# Reading a minibinder's interface with a rose protein

The starting design is a 70-residue, four-helix minibinder that rests mainly through helices 1 and 4 on its target, a putative reverse transcriptase zinc-binding domain-containing protein from Rosa chinensis.

Target: MFCRARIQPKVKSFIWRFARGIVPTKEALARRHVQLPNQVCAFCEGELETDLHLFKNCNVVACFWLYSTLGLKARNHQSSSLSGWILDMMEVLRAQQLDIFFMAAWTIWVERNNAVWNGSDFVPVHAASWSMNLHEYQMQSSDQFSVTQSID

Starting design: MRRRPLTLEELVSESASEVRRRVEEEGEEFTDELLERVIEEILEERGETEKYEDIDIDDLADYVEAEYQR

Predicted complex (target, then binder):
């Protein structure tokens, strides 16, 4: 009940924060002195959870991007920052692809929160399927999902 | 003062526990509004609102929901 009725506003709020580079990753929380005890990425368990790692360069997340409808080879794109990568994607992807890209980013965030807080495993192929189902749900609820209007 | 500040883990755990109590014992509906209200009430009761003011309430609610589903 909770998730379906509230997904669209919640997702828009996340996309705004994601595009502006202010999502509270473990590194971002540490800078605010609201530190979690474990600073490593819950997906790969080998590297610090920065925004660039969590959403782009993590090996587990790389599989997720490849399994996504976009078939994105995220690690092959060279960028020193998450916001730089997002800007590049906004220039290259058509509107429908960009909607899929942002829904995929939301899926990573949901899965990360489940991994951190309730110990759930991230399964890239299942997450990619769930992301597309959620995208289709958003399209049915709104004739057009215009993320560019929300970001501005 | 007499209590040390809440860690994020403690805030999330305490909030999830209170949400569960309200849903299971008081019959409240599990909603984003309930999550946000409980988090805000705990922060106010503990005098910790300033510490967490830079973290969006939607993110805190997502953390609490994930813990709740444990």
């Amino acid at each position: 009940m909770f998730c379906r009725a509230r997904i669209q506003p919640k997702v828009k709020s996340f996309i705004w924060r994601f595009a502006r580079g202010i999502v509270p990753t473990k590194e971002a929380l540490a800078r605010r002195h609201v530190q979690l005890p474990n600073q490593v990425c819950a997906f790969c368990e080998g590297e610090l959870e920065t925004d660039l790692h969590l959403f782009k360069n993590c090996n587990v997340v790389a599989c997720f991007w490849l399994y996504s409808t976009l078939g994105l080879k995220a690690r092959n794109h060279q960028s020193s920052s998450l916001s730089g990568w997002i800007l590049d994607m906004m220039e290259v992807l058509r509107a429908q692809q960009l909607d899929i890209f942002f829904m995929a980013a939301w899926t990573i965030w949901v899965e990360r929160n489940n991994a951190v807080w309730n110990g759930s495993d991230f399964v890239p192929v299942h997450a990619a399927s769930w992301s597309m189902n959620l995208h289709e749900y958003q399209m049915q609820s709104s004739d057009q999902f215009s993320v560019t209007q929300s970001i501005d | 003062m007499r209590r040390r500040p809440l860690t994020l883990e403690e805030l999330v755990s305490e909030s999830a526990s209170e949400v569960r109590r309200r849903v299971e014992e008081e019959g409240e509906e599990f909603t984003d509004e309930l999550l946000e209200r409980v988090i805000e009430e705990i922060l106010e009761e503990r005098g910790e609102t300033e510490k967490y003011e830079d973290i969006d309430i939607d993110d805190l609610a997502d953390y609490v929901e994930a813990e709740y589903q444990r």

Binder L8, Y52 and I55 cover a hydrophobic patch formed by target L29, V34 and L36. Binder L8, E9, V12, Y63 and A66 gather around target W117, while acidic side chains pair with target R6, K10 and R17. All structures and outcomes here are computed predictions, untested by experiment.

Each design modifies the baseline, the best design so far.

## K to M at position 51, I to F at 55, E to Y at 65

Q: What comes of making the binder more hydrophobic?

A: The predicted effect is strongly negative. Binder K51 and I55 originally touch target V34, and E65 pairs with target K10. The variant cannot be placed reliably, so its contacts are unknown.

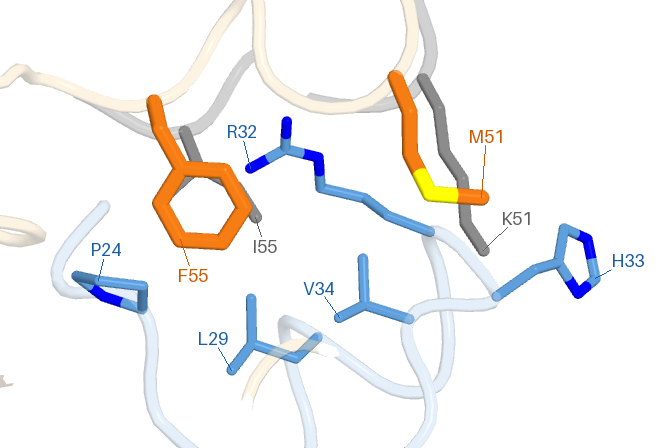
I to F at position 55 and K to M at 51 near target L29 and V34, with old side chains gray, new ones orange and target residues blue. Throughout, dashed lines are the polar contacts of just the one model drawn; some don't hold up in repeat predictions, and the text doesn't count them.

## L to Q at position 8, E to F at 9, E to D at 36

Q: How does swapping polar and nonpolar character on helix 1 fare alongside a shorter acid?

A: It is computed to be very unfavorable. No dependable pose emerges, perhaps because glutamine poorly replaces binder L8 against the target's hydrophobic patch.

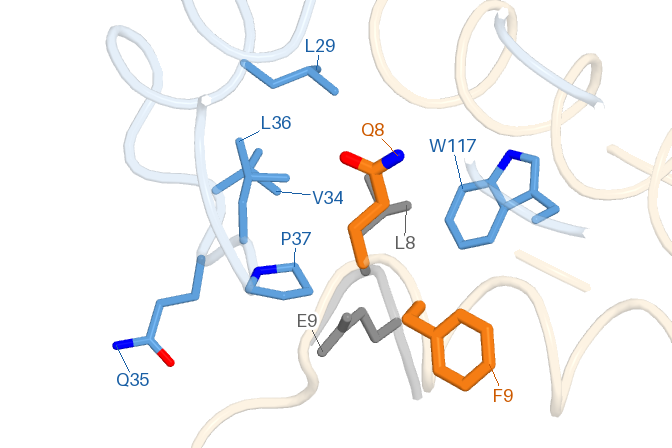
L to Q at position 8 and E to F at 9, near target L36, P37 and W117.

## E to D at position 9, F to G at 30, Q to K at 69

Q: What about two smaller residues and an added lysine?

A: They are predicted to be highly deleterious, leaving the docking uncertain. Binder E9 normally touches target P37 and W117. Binder F30 has no lasting target contact, so glycine might act through the fold.

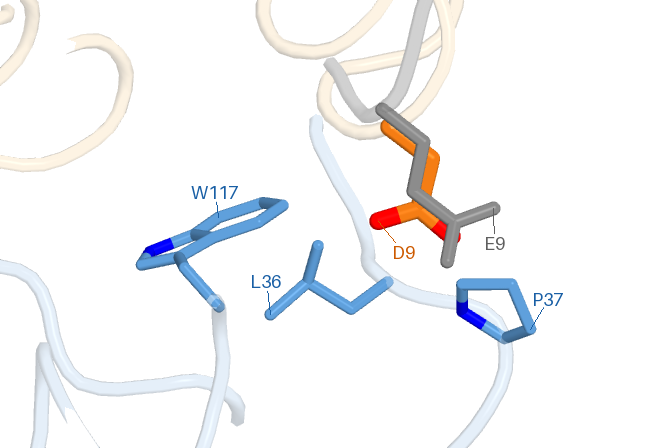
E to D at position 9, beside target P37 and W117.

## S to A at position 13, K to E at 51, Y to F at 63

Q: What follows from removing two hydroxyls and reversing a charge?

A: The predicted effect is positive, and all three replacements enter the baseline. Binder F63 trades tyrosine's hydrogen bond to the target P24 backbone for packing against that proline, keeping target W109, N113 and W117. A plain ring may suit these largely nonpolar neighbors.

Binder A13 makes no steady contact, E51 only grazes target V34, and D58 gains a salt bridge to target R17. No replacement can take sole credit.

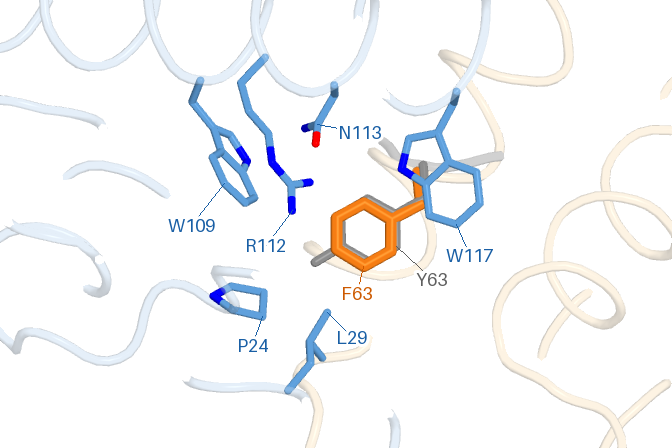
Y to F at position 63, among target P24, W109, N113 and W117.

## D to Y at position 32, D to Q at 62, F to Y at 63

Q: What if the hydroxyl returns and two acids go?

A: This is computed to be strongly unfavorable. Baseline D32 and D62 both pair with target K10, and D62 also engages target R17 and W109. Losing those charges may explain why no clear pose remains.

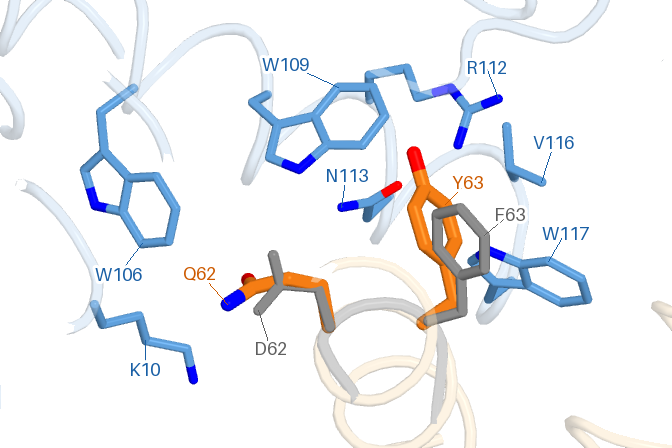
F to Y at position 63 and D to Q at 62, overlaid on the baseline pose near target K10 and W109.

## D to F at position 54, D to N at 56, D to N at 62

Q: Does neutralizing three aspartates matter?

A: The predicted effect is large and negative, with no trustworthy placement. Asparagine resembles aspartate in shape but cannot reproduce binder D62's salt bridges, a plausible contributor.

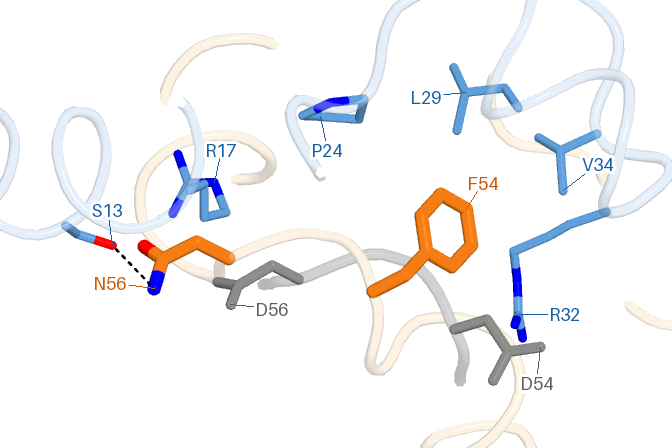
D to F at position 54 and D to N at 56, near target R17 and R32.

## L to Y at position 8, E to Q at 9, R to Q at 70

Q: How do a ring and two amides fare?

A: They are predicted to be severely deleterious, and the pose is unresolved. Tyrosine may crowd binder L8's site, while losing R70 may disturb its hydrogen bond to the target W117 backbone.

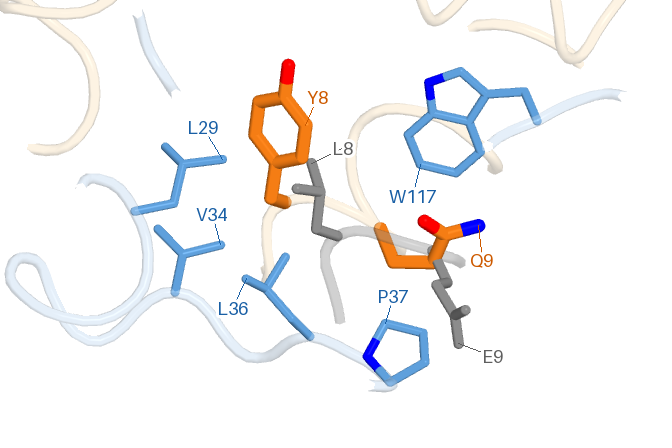
L to Y at position 8 and E to Q at 9, near target V34, L36 and W117.

## F to Q at position 63, A to V at 66, R to Q at 70

Q: What does reshaping the binder's C-terminal stretch do?

A: It is computed to be very unfavorable. Binder F63 and A66 both lie against target N113 and W117 beforehand. No reliable complex results, possibly because glutamine removes the ring and valine needs more room.

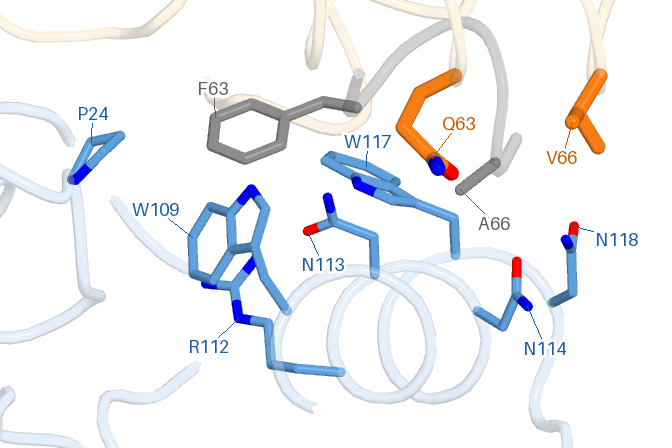
F to Q at position 63 and A to V at 66, near target N113 and W117.

## I to M at position 55, D to N at 59, E to I at 67

Q: And a flexible methionine with two fewer acids?

A: A strongly negative effect is predicted. Baseline I55 touches target L29 and V34, and D59 pairs with target R17. Without a credible new pose, the cause stays open.

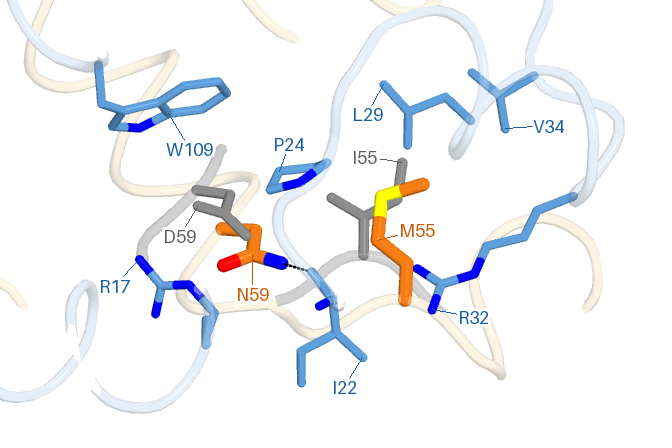
D to N at position 59 and I to M at 55, near target R17 and L29.

## L to I at position 8, V to A at 12, E to D at 67

Q: What if each residue keeps its chemical class?

A: The design is predicted to be highly deleterious, with no settled orientation. Binder L8 and V12 normally lean on target W117, so exact shape may matter there.

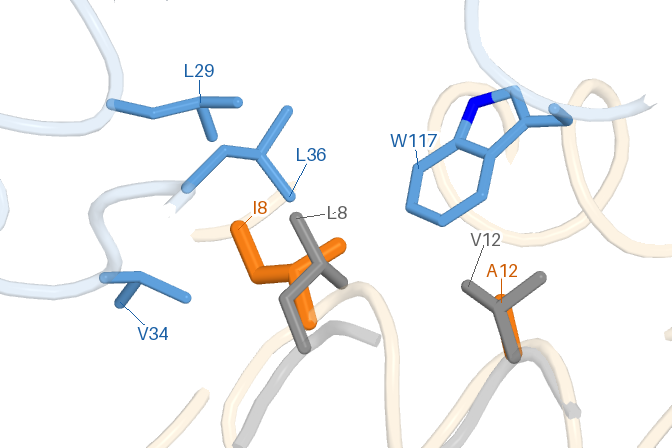
L to I at position 8 and V to A at 12, overlaid on the baseline pose near target L36 and W117.

## L to F at position 8, V to L at 12, D to Y at 62

Q: How are three larger side chains received?

A: They are computed to be strongly unfavorable, and placement is uncertain. Crowding near target W117 could contribute, as could losing binder D62's salt bridges.

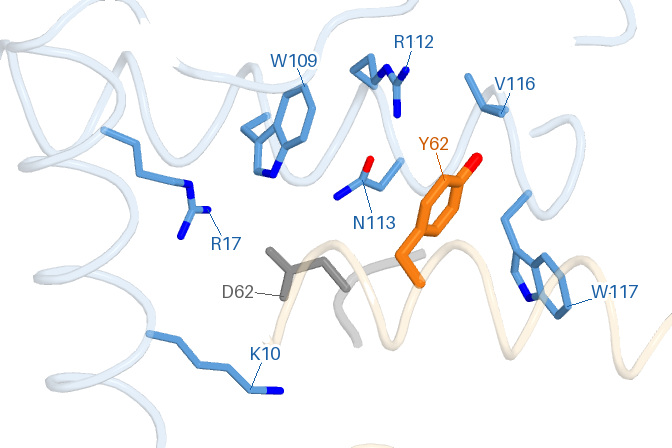
D to Y at position 62, near target K10, R17 and W109.

## E to L at position 9, D to K at 59, E to Y at 65

Q: What happens as the binder becomes less acidic?

A: The predicted effect is sharply negative, without a dependable pose. Binder D59 and E65 previously pair with target R17 and K10, respectively, and lysine may repel that arginine.

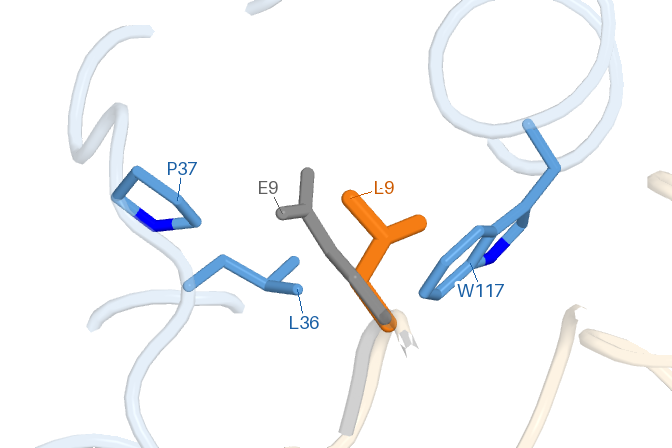
E to L at position 9, overlaid on the baseline pose near target P37 and W117.

## D to N at position 54, D to P at 58, E to D at 65

Q: What do an amide, a proline and a shorter acid bring?

A: Together they are predicted to be deleterious. Binder N54 gains a backbone hydrogen bond with target R32, and D65 keeps target K10. However, binder P58 loses aspartate's hydrogen bond to target S13 and salt bridge to R17, and binder D56 also leaves R17. These losses seem to outweigh the gain.

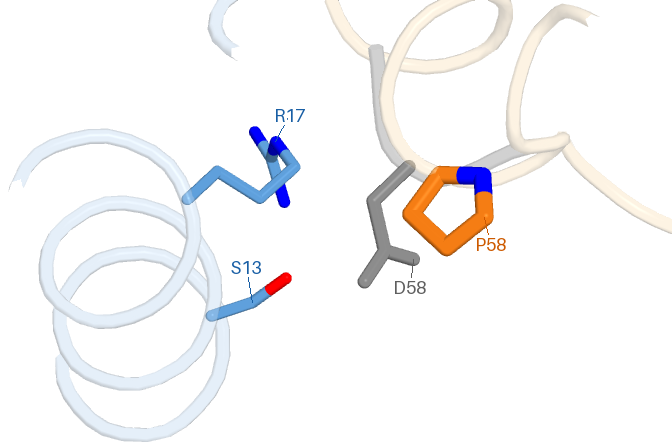
D to P at position 58, beside target S13 and R17.

## D to L at position 56, D to F at 59, F to Q at 63

Q: Suppose two acids turn hydrophobic and a ring turns polar?

A: This is computed to be very unfavorable, yielding no convincing arrangement. Greasy groups probably suit target R17 poorly, and glutamine cannot supply binder F63's aromatic packing.

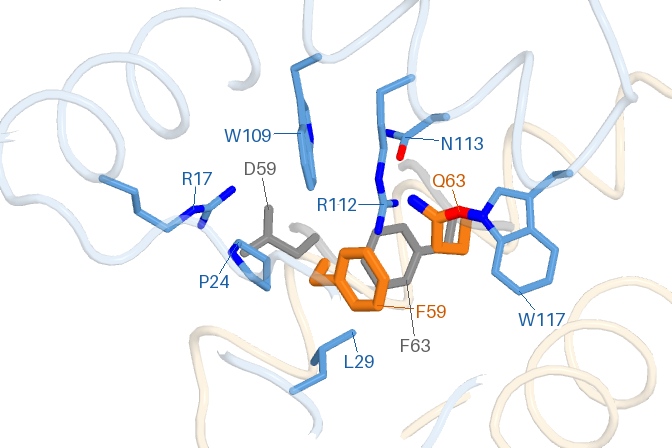
D to F at position 59 and F to Q at 63, near target R17, P24 and W109.

## E to F at position 9, F to W at 63, Q to N at 69

Q: What does more aromatic surface do, alongside a shorter amide?

A: Its predicted effect is strongly negative. Binder F9 keeps glutamate's partners, while W63 adds contact with target L29 and a hydrogen bond to N113. Yet binder L8 loses target L36, and binder Y52 and I55 lose target V34. The added bulk may pry the binder off that patch.

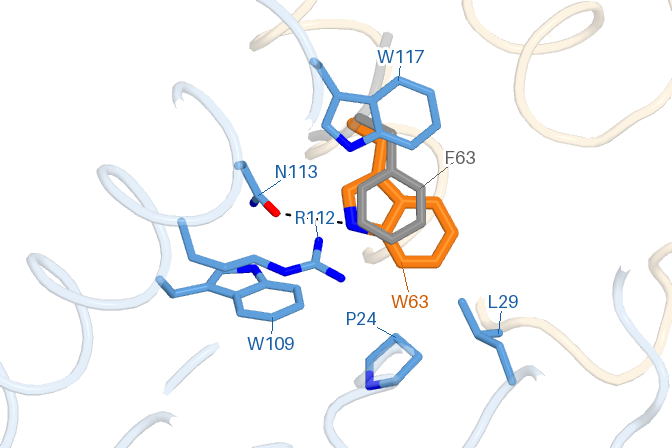
F to W at position 63, among target L29, N113 and W117.

## I to V at position 55, E to H at 65, E to D at 67

Q: How about two shortened side chains and a histidine?

A: They are predicted to be severely deleterious, and no pose is reliable. Valine may reach target L29 and V34 less well, and histidine cannot replace the salt bridge to target K10.

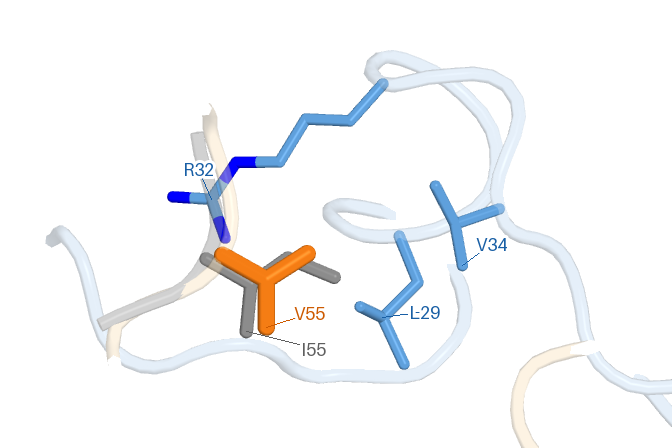
I to V at position 55, overlaid on the baseline pose near target L29 and V34.

## R to P at position 2, D to S at 59, E to R at 67

Q: Where do a proline, a serine and a charge reversal lead?

A: They are predicted to be beneficial, and all join the baseline. Binder S59 exchanges the salt bridge to target R17 for a hydrogen bond and still touches target P24. Binder R67 rests against target W117, which glutamate only brushes, while binder P2 has no steady contact.

Elsewhere, binder D56 loses packing on target R17, and binder D58 and D62 lose salt bridges to target R17 and K10, respectively. Arginine stacks well on aromatic rings and may compensate, though its contribution is not isolated.

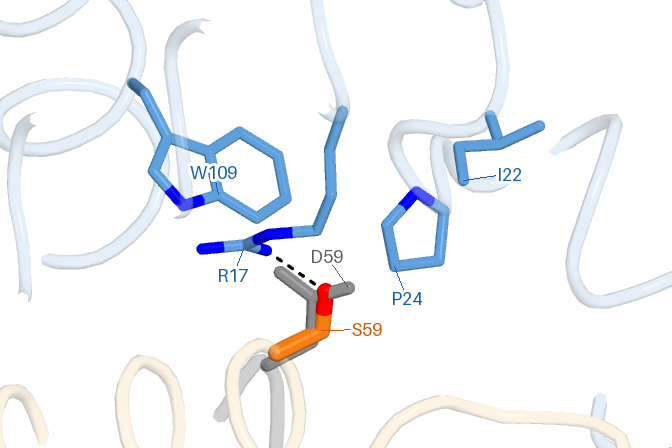
D to S at position 59, near target R17 and P24.

## E to D at position 29, F to H at 63, Q to V at 69

Q: What results from a smaller ring and two peripheral replacements?

A: The design is computed to be highly unfavorable and cannot be docked with confidence. Binder E29 and Q69 have little or no target contact, so suspicion falls on polar histidine replacing F63 between target W109 and W117.

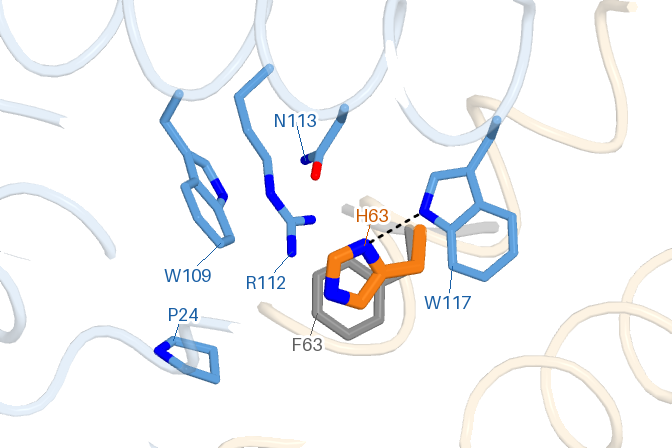
F to H at position 63, among target P24, W109 and W117.

## What the target wants

The best design is predicted to be far more favorable than the start. It carries R to P at position 2, S to A at 13, K to E at 51, D to S at 59, Y to F at 63 and E to R at 67.

Final design: MPRRPLTLEELVAESASEVRRRVEEEGEEFTDELLERVIEEILEERGETEEYEDIDIDSLADFVEARYQR

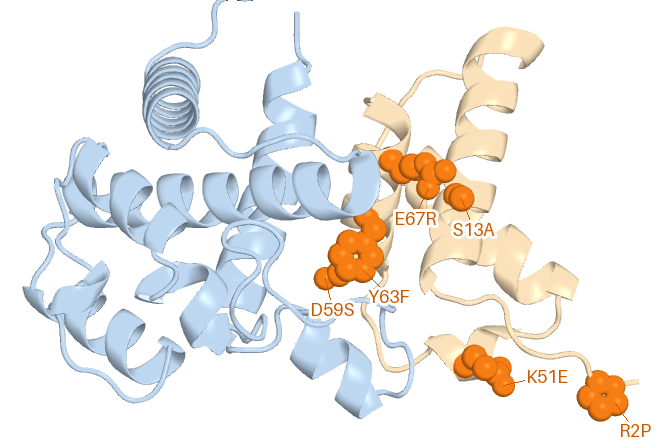
The final complex, with the target pale blue, the binder pale orange and side chains differing from the start as orange spheres.

Because replacements come in groups, preferences at single positions are inferences. The predictions favor binder L8, Y52 and I55 on the target's hydrophobic patch, with E9, V12, F63, a small A66 and R67 around target W117.

Along the target's polar, basic edge, they favor binder acids: D56 and D62 for target R17, D58 for target S13 and E65 for target K10. Binder position 59 appears to suit a small polar side chain, and serine serves without a charge.

Designs fare worse when they reshape L8, V12 or I55, replace E9, neutralize D62 or E65, put proline at 58, or put glutamine, histidine or tryptophan at 63. Overall, the predictions favor a closely fitted hydrophobic center built around phenylalanine and bordered by acids.